Side-chain replacements in a nanobody against an Imm33 domain protein

The starting design is a 126-residue nanobody, modelled with all three CDR loops against an immunity protein Imm33 domain-containing protein from Neisseriaceae. Nothing here is measured: every structure and every outcome is computed.

Target sequence: MNAFAQALSSALDRCIATNTVAKQNRPVGFLYREAPVFENDSGWRFFSGDETDEYTDDPDNFSIVSLADIAKTNPETAALLSQPEGSAWELAEDGTFQTVADWQPQD

Starting nanobody: EVQLLESGGGLVQPGGSLRLSCAASGFPFVLSPMSWVRQAPGKGPEWVSGIRAIRGKTYYADSVQGRFTISRDNSKNTLYLQMNSLRAEDTAVYYCARESPGHFEDSGGPLDYLSRGQGTLVTVSS

Computed backbone of the complex, before any changes:
């Protein structure tokens, strides 16, 4: 991650993460960016990737956290944080993040 | 205070299309699963479609699968239902509803909603 991208991820920039990431410190396995919906919202949404549908249906299982804190504990995501709205990425078996080109809400 | 305001209903001929909107406020819409429920005259409520908050996964009743599309715009706190190939049996008052966790996988289960709006009337008639 270059210094410019890190400056954009300052402590004033916020994101939403599931509590598996935000509170249990599990590694990020899925992330996507949507339009901001609250003050200082980056639009980034982070998941460990193994959450059940029931888990993610409950707003209480999410936290608003610092984007910089997520990037610090998950440095492999930091290079992705400049990607535009509509971006989605998941961790592949080889340990690299891959675009989710056919990201679908259904099973 | 939670508010859900449906709009976009009207009179349409069979085979026509309508797009319903639901303006939401008073709760964290971006994190909230949502659905559309309809109630035809003289009948009980029928779940139509649902959408999860974060991953946007969508679900449809068999009676509307392939004809209706649910969507959401989290930045505008707005839920949508695009209704195509409308039929007389689609005539109903349509309600936007805020879902309870775990409801989406059981289209035949209890219609237990945290809140819903006042509804918008869709009439399909030749």
């Amino acid at each position: 991650m270059n210094a410019f991208a890190q400056a954009l991820s300052s402590a004033l920039d916020r994101c939403i993460a599931t509590n598996t990431v935000a509170k249990q410190n599990r590694p990020v396995g899925f992330l996507y960016r949507e339009a901001p919906v609250f003050e200082n919202d980056s639009g980034w949404r982070f998941f460990s990737g193994d959450e059940t549908d029931e888990y993610t249906d409950d707003p209480d299982n999410f936290s608003i956290v610092s984007l910089a804190d997520i990037a610090k504990t998950n440095p492999e995501t930091a290079a992705l944080l400049s990607q535009p709205e509509g971006s989605a990425w998941e961790l592949a078996e080889d340990g690299t993040f891959q675009t989710v080109a056919d990201w679908q809400p259904q099973d | 205070e939670v508010q859900l305001l449906e709009s976009g209903g009207g009179l349409v001929q069979p085979g026509g299309s309508l797009r319903l909107s639901c303006a939401a406020s008073g709760f964290p819409f971006v994190l909230s699963p949502m659905s559309w429920v309809r109630q035809a005259p003289g009948k009980g409520p029928e779940w139509v479609s649902g959408i999860r908050a974060i991953r946007g996964k969508t679900y449809y009743a068999d009676s509307v699968q392939g004809r209706f599309t649910i969507s959401r715009d989290n930045s505008k706190n707005t839920l949508y239902l695009q209704m195509n190939s409308l039929r007389a049996e689609d005539t109903a008052v349509y309600y936007c509803a805020r879902e309870s966790p775990g409801h989406f996988e059981d289209s035949g289960g209890p219609l237990d909603y945290l809140s819903r709006g006042q509804g918008t009337l869709v009439t399909v008639s030749s």

Numbering is sequential along each chain and follows no antibody scheme. In the binder's CDR1, Val30 rests on target Val37, Leu31 on target Ile16, Pro59 and Phe62, and Pro33 on target Asp57. In CDR2, Arg52 lies against target Asp53 and forms a salt bridge with Asp57, Ile54 meets target Tyr32, Phe47 and Phe62, and Arg55 touches target Phe30. Framework Asn74 hydrogen-bonds to target Glu34. In CDR3, Pro101 sits on target Asp58, and Glu105 is near target Glu54.

Each step makes one replacement in the reference, meaning the best binder design up to that point.

1. Binder Glu105 in CDR3 holds its negative charge close to that of target Glu54. Were the binder to carry E105H, how would it fare against the reference? It is predicted to fare far worse, so Glu105 stays. The variant has no reliable placement on the target. Removing a repulsion would ordinarily help, and the contacts do not explain the loss.

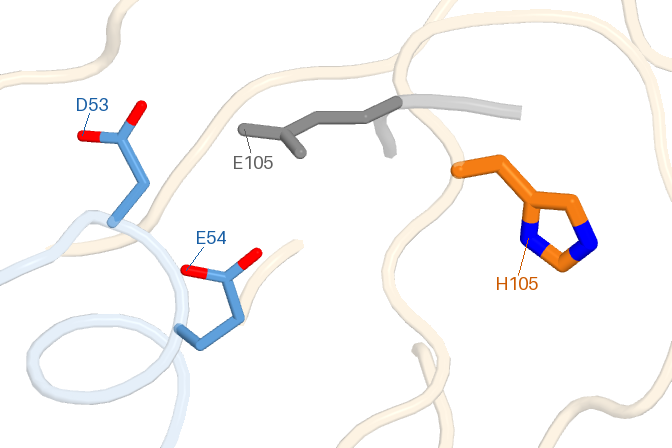
E105H laid onto the earlier design's pose near target Asp53 and Glu54, with the old side chain gray, the new one orange and target residues blue. These views use one predicted model apiece and draw its polar contacts as dashes; the text goes by what most predictions agree on, which may be fewer bonds.

2. Binder Ser32 in CDR1 only grazes target Pro59. What does S32Y do to predicted binding? It impairs it severely, and the replacement is dropped. No dependable pose emerges, possibly because a tyrosine ring needs more room than this part of the loop offers.

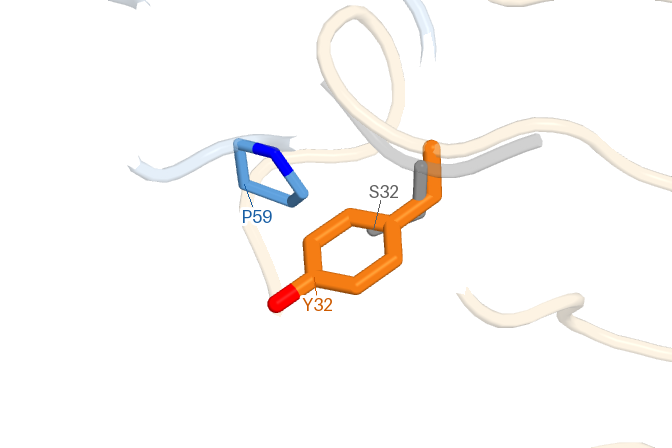
S32Y with target Pro59.

3. Binder Val30 in CDR1 rests against target Val37. Is V30Q an improvement or a regression? It is a regression in predicted binding, and valine is retained. The new contacts are uncertain, but a longer, polar glutamine is plausibly a poorer partner for the target's nonpolar valine.

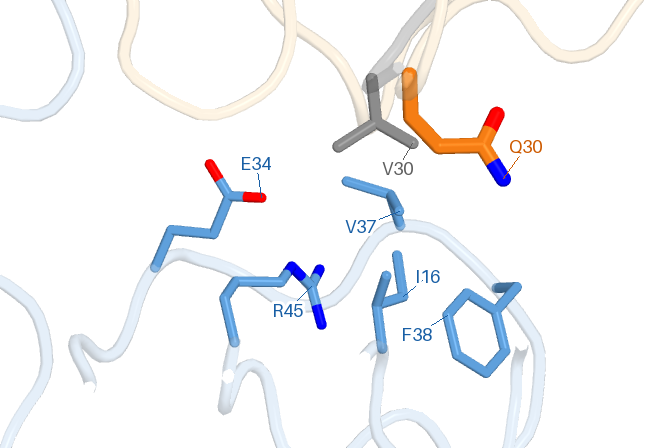
V30Q with target Ile16, Glu34, Val37, Phe38 and Arg45.

4. Binder Ser107 in CDR3 has no lasting contact with the target. Should S107Y be avoided? No, it boosts predicted binding, and this variant becomes the reference. Tyr107 makes no steady contact either, but binder Pro28 now settles on target Pro59. The benefit may be indirect, arising from the shape of the loops or the angle at which the binder sits.

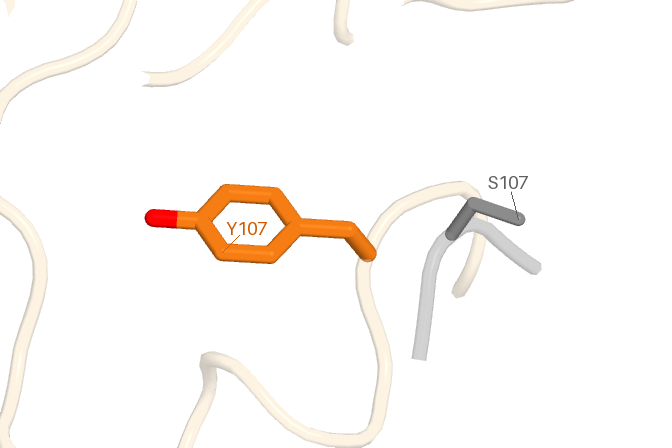
S107Y, with no target residue close enough to be drawn.

5. With Tyr107 in place, binder Ser32 still only brushes target Pro59. Does S32Y affect binding in this setting? It seems to: predicted binding weakens sharply, and the reference stands. Again the variant cannot be placed with confidence, which suggests a local problem that Tyr107 does not relieve.

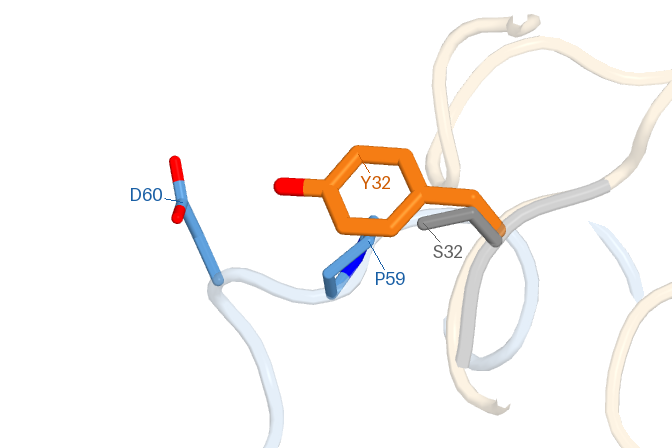
S32Y laid onto the earlier design's pose, with target Pro59 and Asp60.

6. Binder Arg52 in CDR2 lies against target Asp53 and forms a salt bridge with target Asp57. Does R52P reduce predicted binding? Yes, greatly, so arginine stays. The modelled complex has no trustworthy arrangement. Proline removes the positive charge facing these acidic residues and also constrains the backbone, and either change could be responsible.

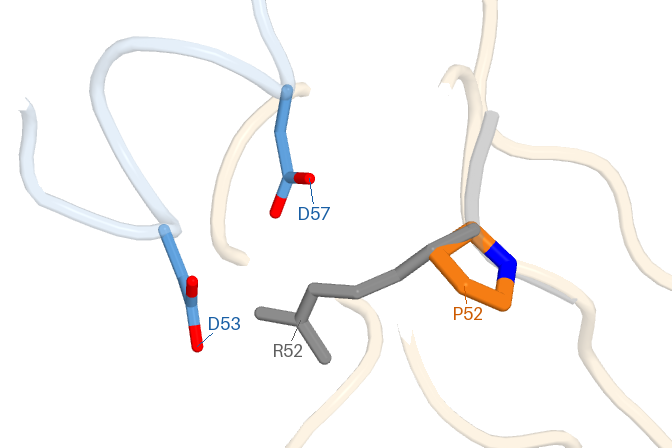
R52P laid onto the earlier design's pose, with target Asp53 and Asp57.

7. Binder Gly102 in CDR3 makes only glancing contact with target Glu54. How would a binder carrying G102A compare with the reference? It is expected to bind far worse, and glycine is kept. One added methyl group leaves the pose unresolved. The loop may need a backbone turn that glycine makes easily, or there may be no space for a side chain.

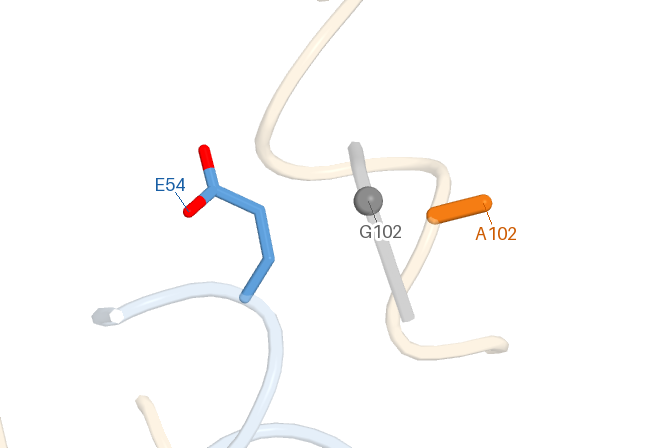
G102A with target Glu54.

8. Binder Glu99, near the start of CDR3, has no consistent partner on the target. What is the effect of E99L? It impairs predicted binding and is not carried forward. Leu99 has no such partner either, so target contacts do not explain the result. Glutamate might help support the loop from within the binder.

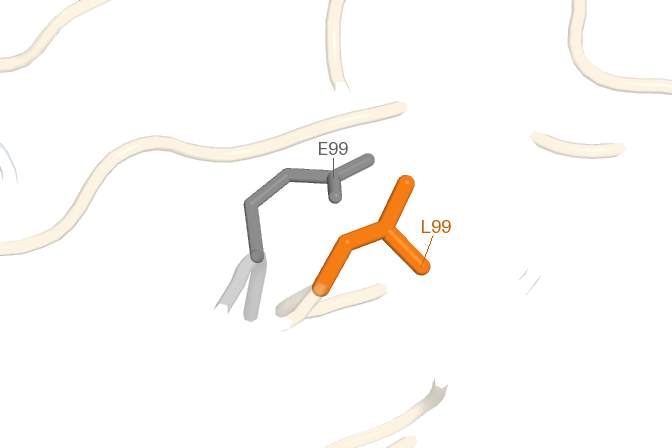
E99L, with no target residue near enough to appear.

9. Binder Pro101 in CDR3 sits against target Asp58. Does P101Y improve on the reference or fall behind it? It falls far behind in predicted binding, and proline remains. No convincing pose is found. Tyrosine is much bulkier and frees the backbone, so it could crowd the interface or change the loop's shape.

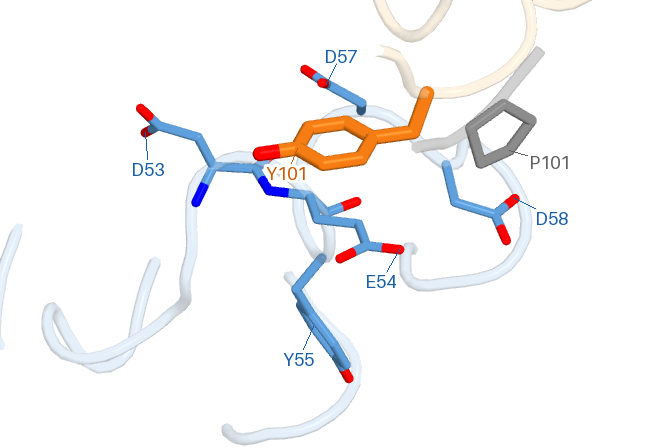
P101Y laid onto the earlier design's pose, with target Asp53, Glu54, Tyr55, Asp57 and Asp58.

10. Binder Phe104 in CDR3 just reaches target Asp57. Is F104K a replacement to avoid? Yes, predicted binding drops steeply, and the reference is unchanged. Lysine near aspartate looks attractive, yet the variant has no well-defined position on the target. The aromatic ring may matter for organizing CDR3, a role that its faint target contact would not reveal.

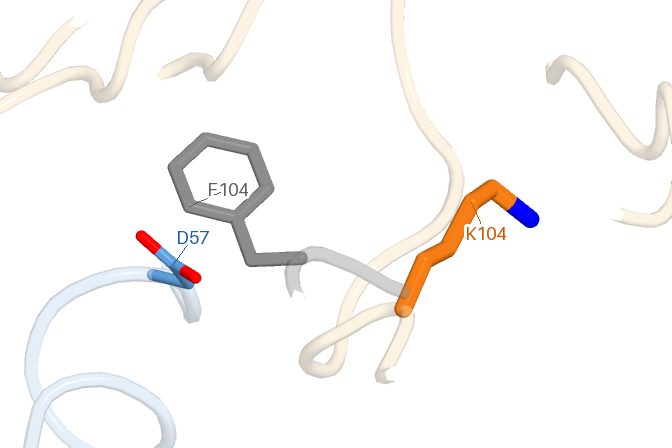
F104K with target Asp57.

11. In the current reference, binder Arg55 in CDR2 lies against target Trp103. Does R55K make a difference? It appears to: modelled binding is much weaker, so arginine is retained. The pose becomes uncertain even though the charge is preserved. Arginine's flat guanidinium group may suit the tryptophan ring better than lysine's compact amino group does.

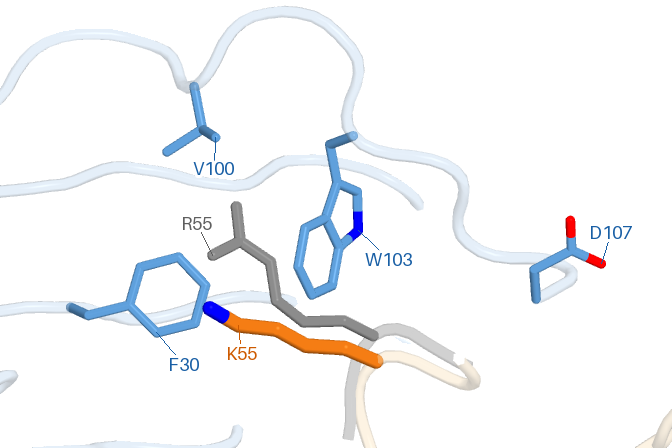
R55K laid onto the earlier design's pose, with target Phe30, Val100, Trp103 and Asp107.

12. R55N puts a short, neutral amide in place of the same binder arginine beside target Trp103. Does it reduce predicted binding? Yes, by a wide margin, and it is set aside. No reliable contacts can be assigned. Asparagine has a flat polar end, but it probably lacks the necessary reach, and it carries no charge.

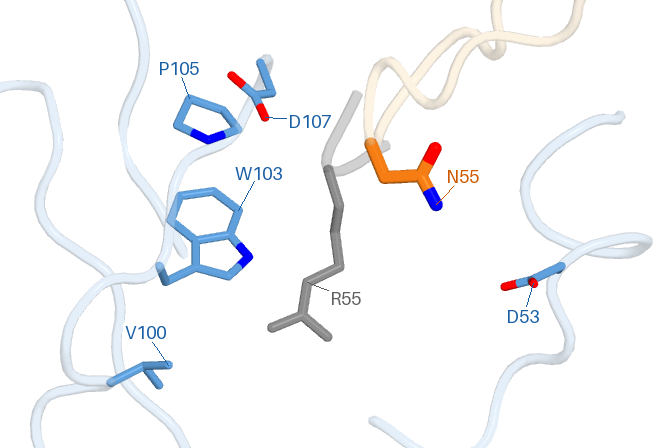
R55N with target Asp53, Val100, Trp103, Pro105 and Asp107.

13. R55G removes the binder side chain that meets target Trp103 altogether. How would this variant fare against the reference? Far worse, by prediction, and Arg55 stays again. The binder finds no clear resting place. Taken together, lysine, asparagine and glycine suggest that this position depends on arginine's combination of length, shape and charge.

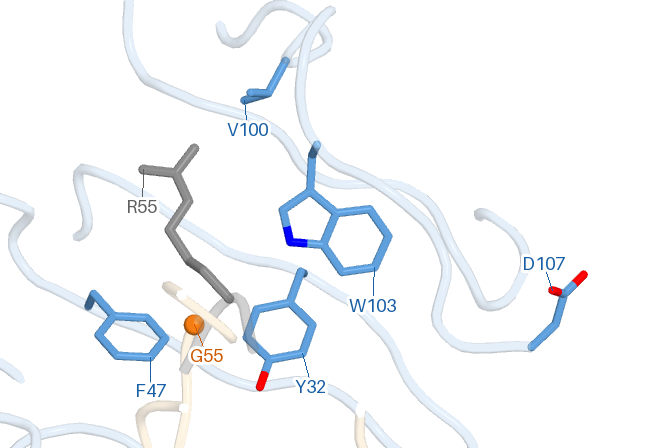
R55G with target Tyr32, Phe47, Val100, Trp103 and Asp107.

14. Binder Pro101 still rests on target Asp58. What does P101S mean for predicted binding? It impairs it heavily, and the reference holds. Like tyrosine, serine leaves the pose in doubt. Since both a small and a large residue lose here, the loss of proline's rigid ring is a likelier common cause than crowding.

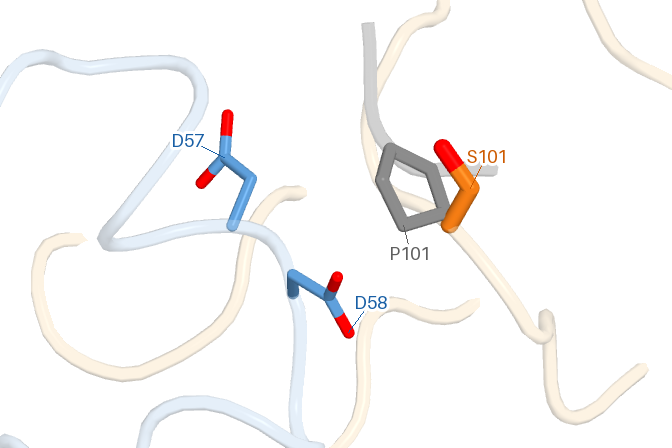
P101S with target Asp57 and Asp58.

15. S32M puts a flexible, nonpolar chain where binder Ser32 lightly touches target Pro59. Is that an improvement or a regression? It is a large predicted regression, so serine is kept. The variant yields no credible pose. Methionine and tyrosine are both larger than serine, which points to limited space, though serine's hydroxyl could also help hold the loop.

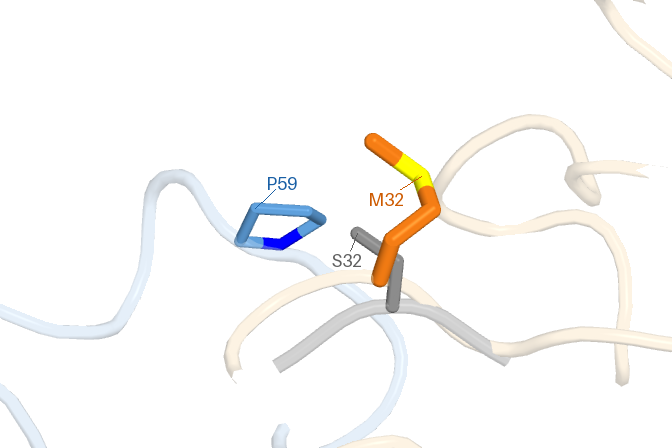
S32M with target Pro59.

16. Binder Pro28 in CDR1 leans on target Pro59. Should P28L be avoided? No, computed binding improves, and the new reference carries Leu28 along with Tyr107. Leucine makes no persistent target contact in this variant, so the contacts do not account for the gain. Releasing proline's backbone constraint may let CDR1 settle more comfortably.

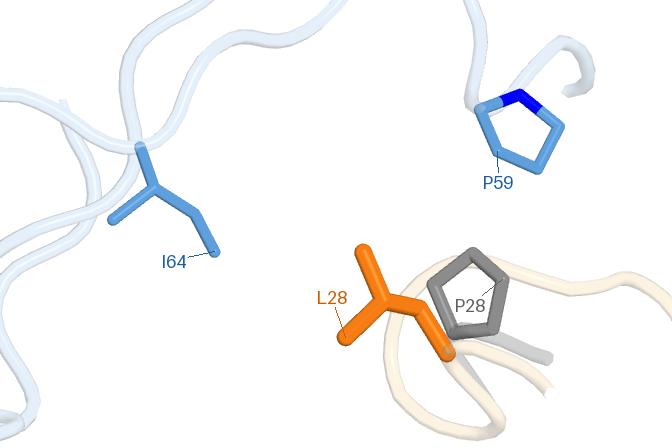
P28L with target Pro59 and Ile64.

17. Binder Leu31 in CDR1 nestles against target Ile16, Pro59 and Phe62. Does L31V affect how the binder holds the target? It seems to: predicted binding improves, and the replacement is kept. Val31 retains the same partners, while binder Leu28 now reaches target Ile16 and Ile64, and binder Pro33 gains target Pro59. The shorter side chain plausibly lets the rest of CDR1 draw closer to this nonpolar patch.

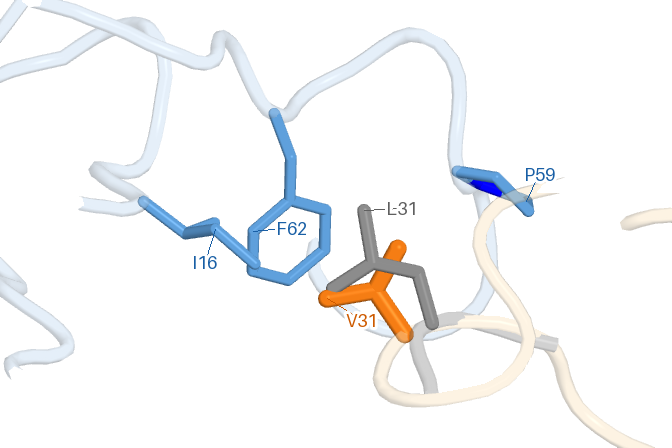
L31V with target Ile16, Pro59 and Phe62.

The best design overall combines S107Y, P28L and L31V. It is predicted to bind far better than the start, and its interface is modelled with moderate confidence.

Final nanobody: EVQLLESGGGLVQPGGSLRLSCAASGFLFVVSPMSWVRQAPGKGPEWVSGIRAIRGKTYYADSVQGRFTISRDNSKNTLYLQMNSLRAEDTAVYYCARESPGHFEDYGGPLDYLSRGQGTLVTVSS

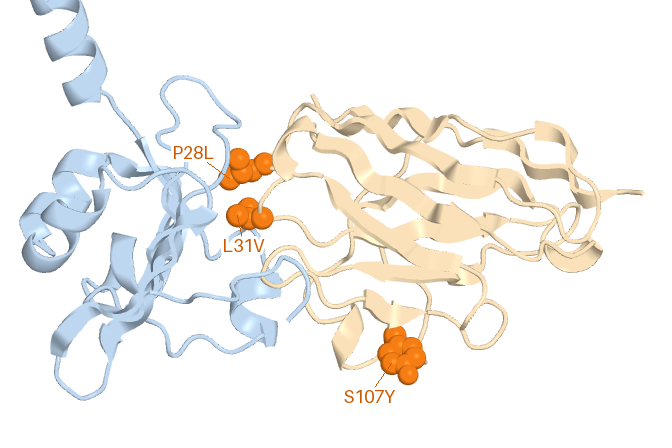
The whole final complex, with the target pale blue, the binder pale orange and the side chains that differ from the start as orange spheres.

Against this target, the predictions favor a nonpolar CDR1 face of well-matched size. Binder Leu28, Val31 and Pro33 cover the patch formed by target Ile16, Pro59, Phe62 and Ile64, while binder Val30 meets target Val37. Glutamine at binder position 30 and larger residues in place of Ser32 are disfavored.

In CDR2, they favor arginine at position 52, facing the acidic helix that bears target Asp53 and Asp57. They also favor arginine at position 55, where the side chain meets target Trp103 and the backbone hydrogen-bonds to that of target Asp107. Binder Ile54 lies against target Phe47, Thr56 and Phe62, although no step tests it.

In CDR3, the predictions favor Pro101 against target Asp58, glycine at 102 and tyrosine at 107, with Glu99, Phe104 and Glu105 left in place. Several of these have little or no target contact and probably act through loop shape. The predictions therefore argue against treating such positions as free to change, and against choosing a replacement by charge alone.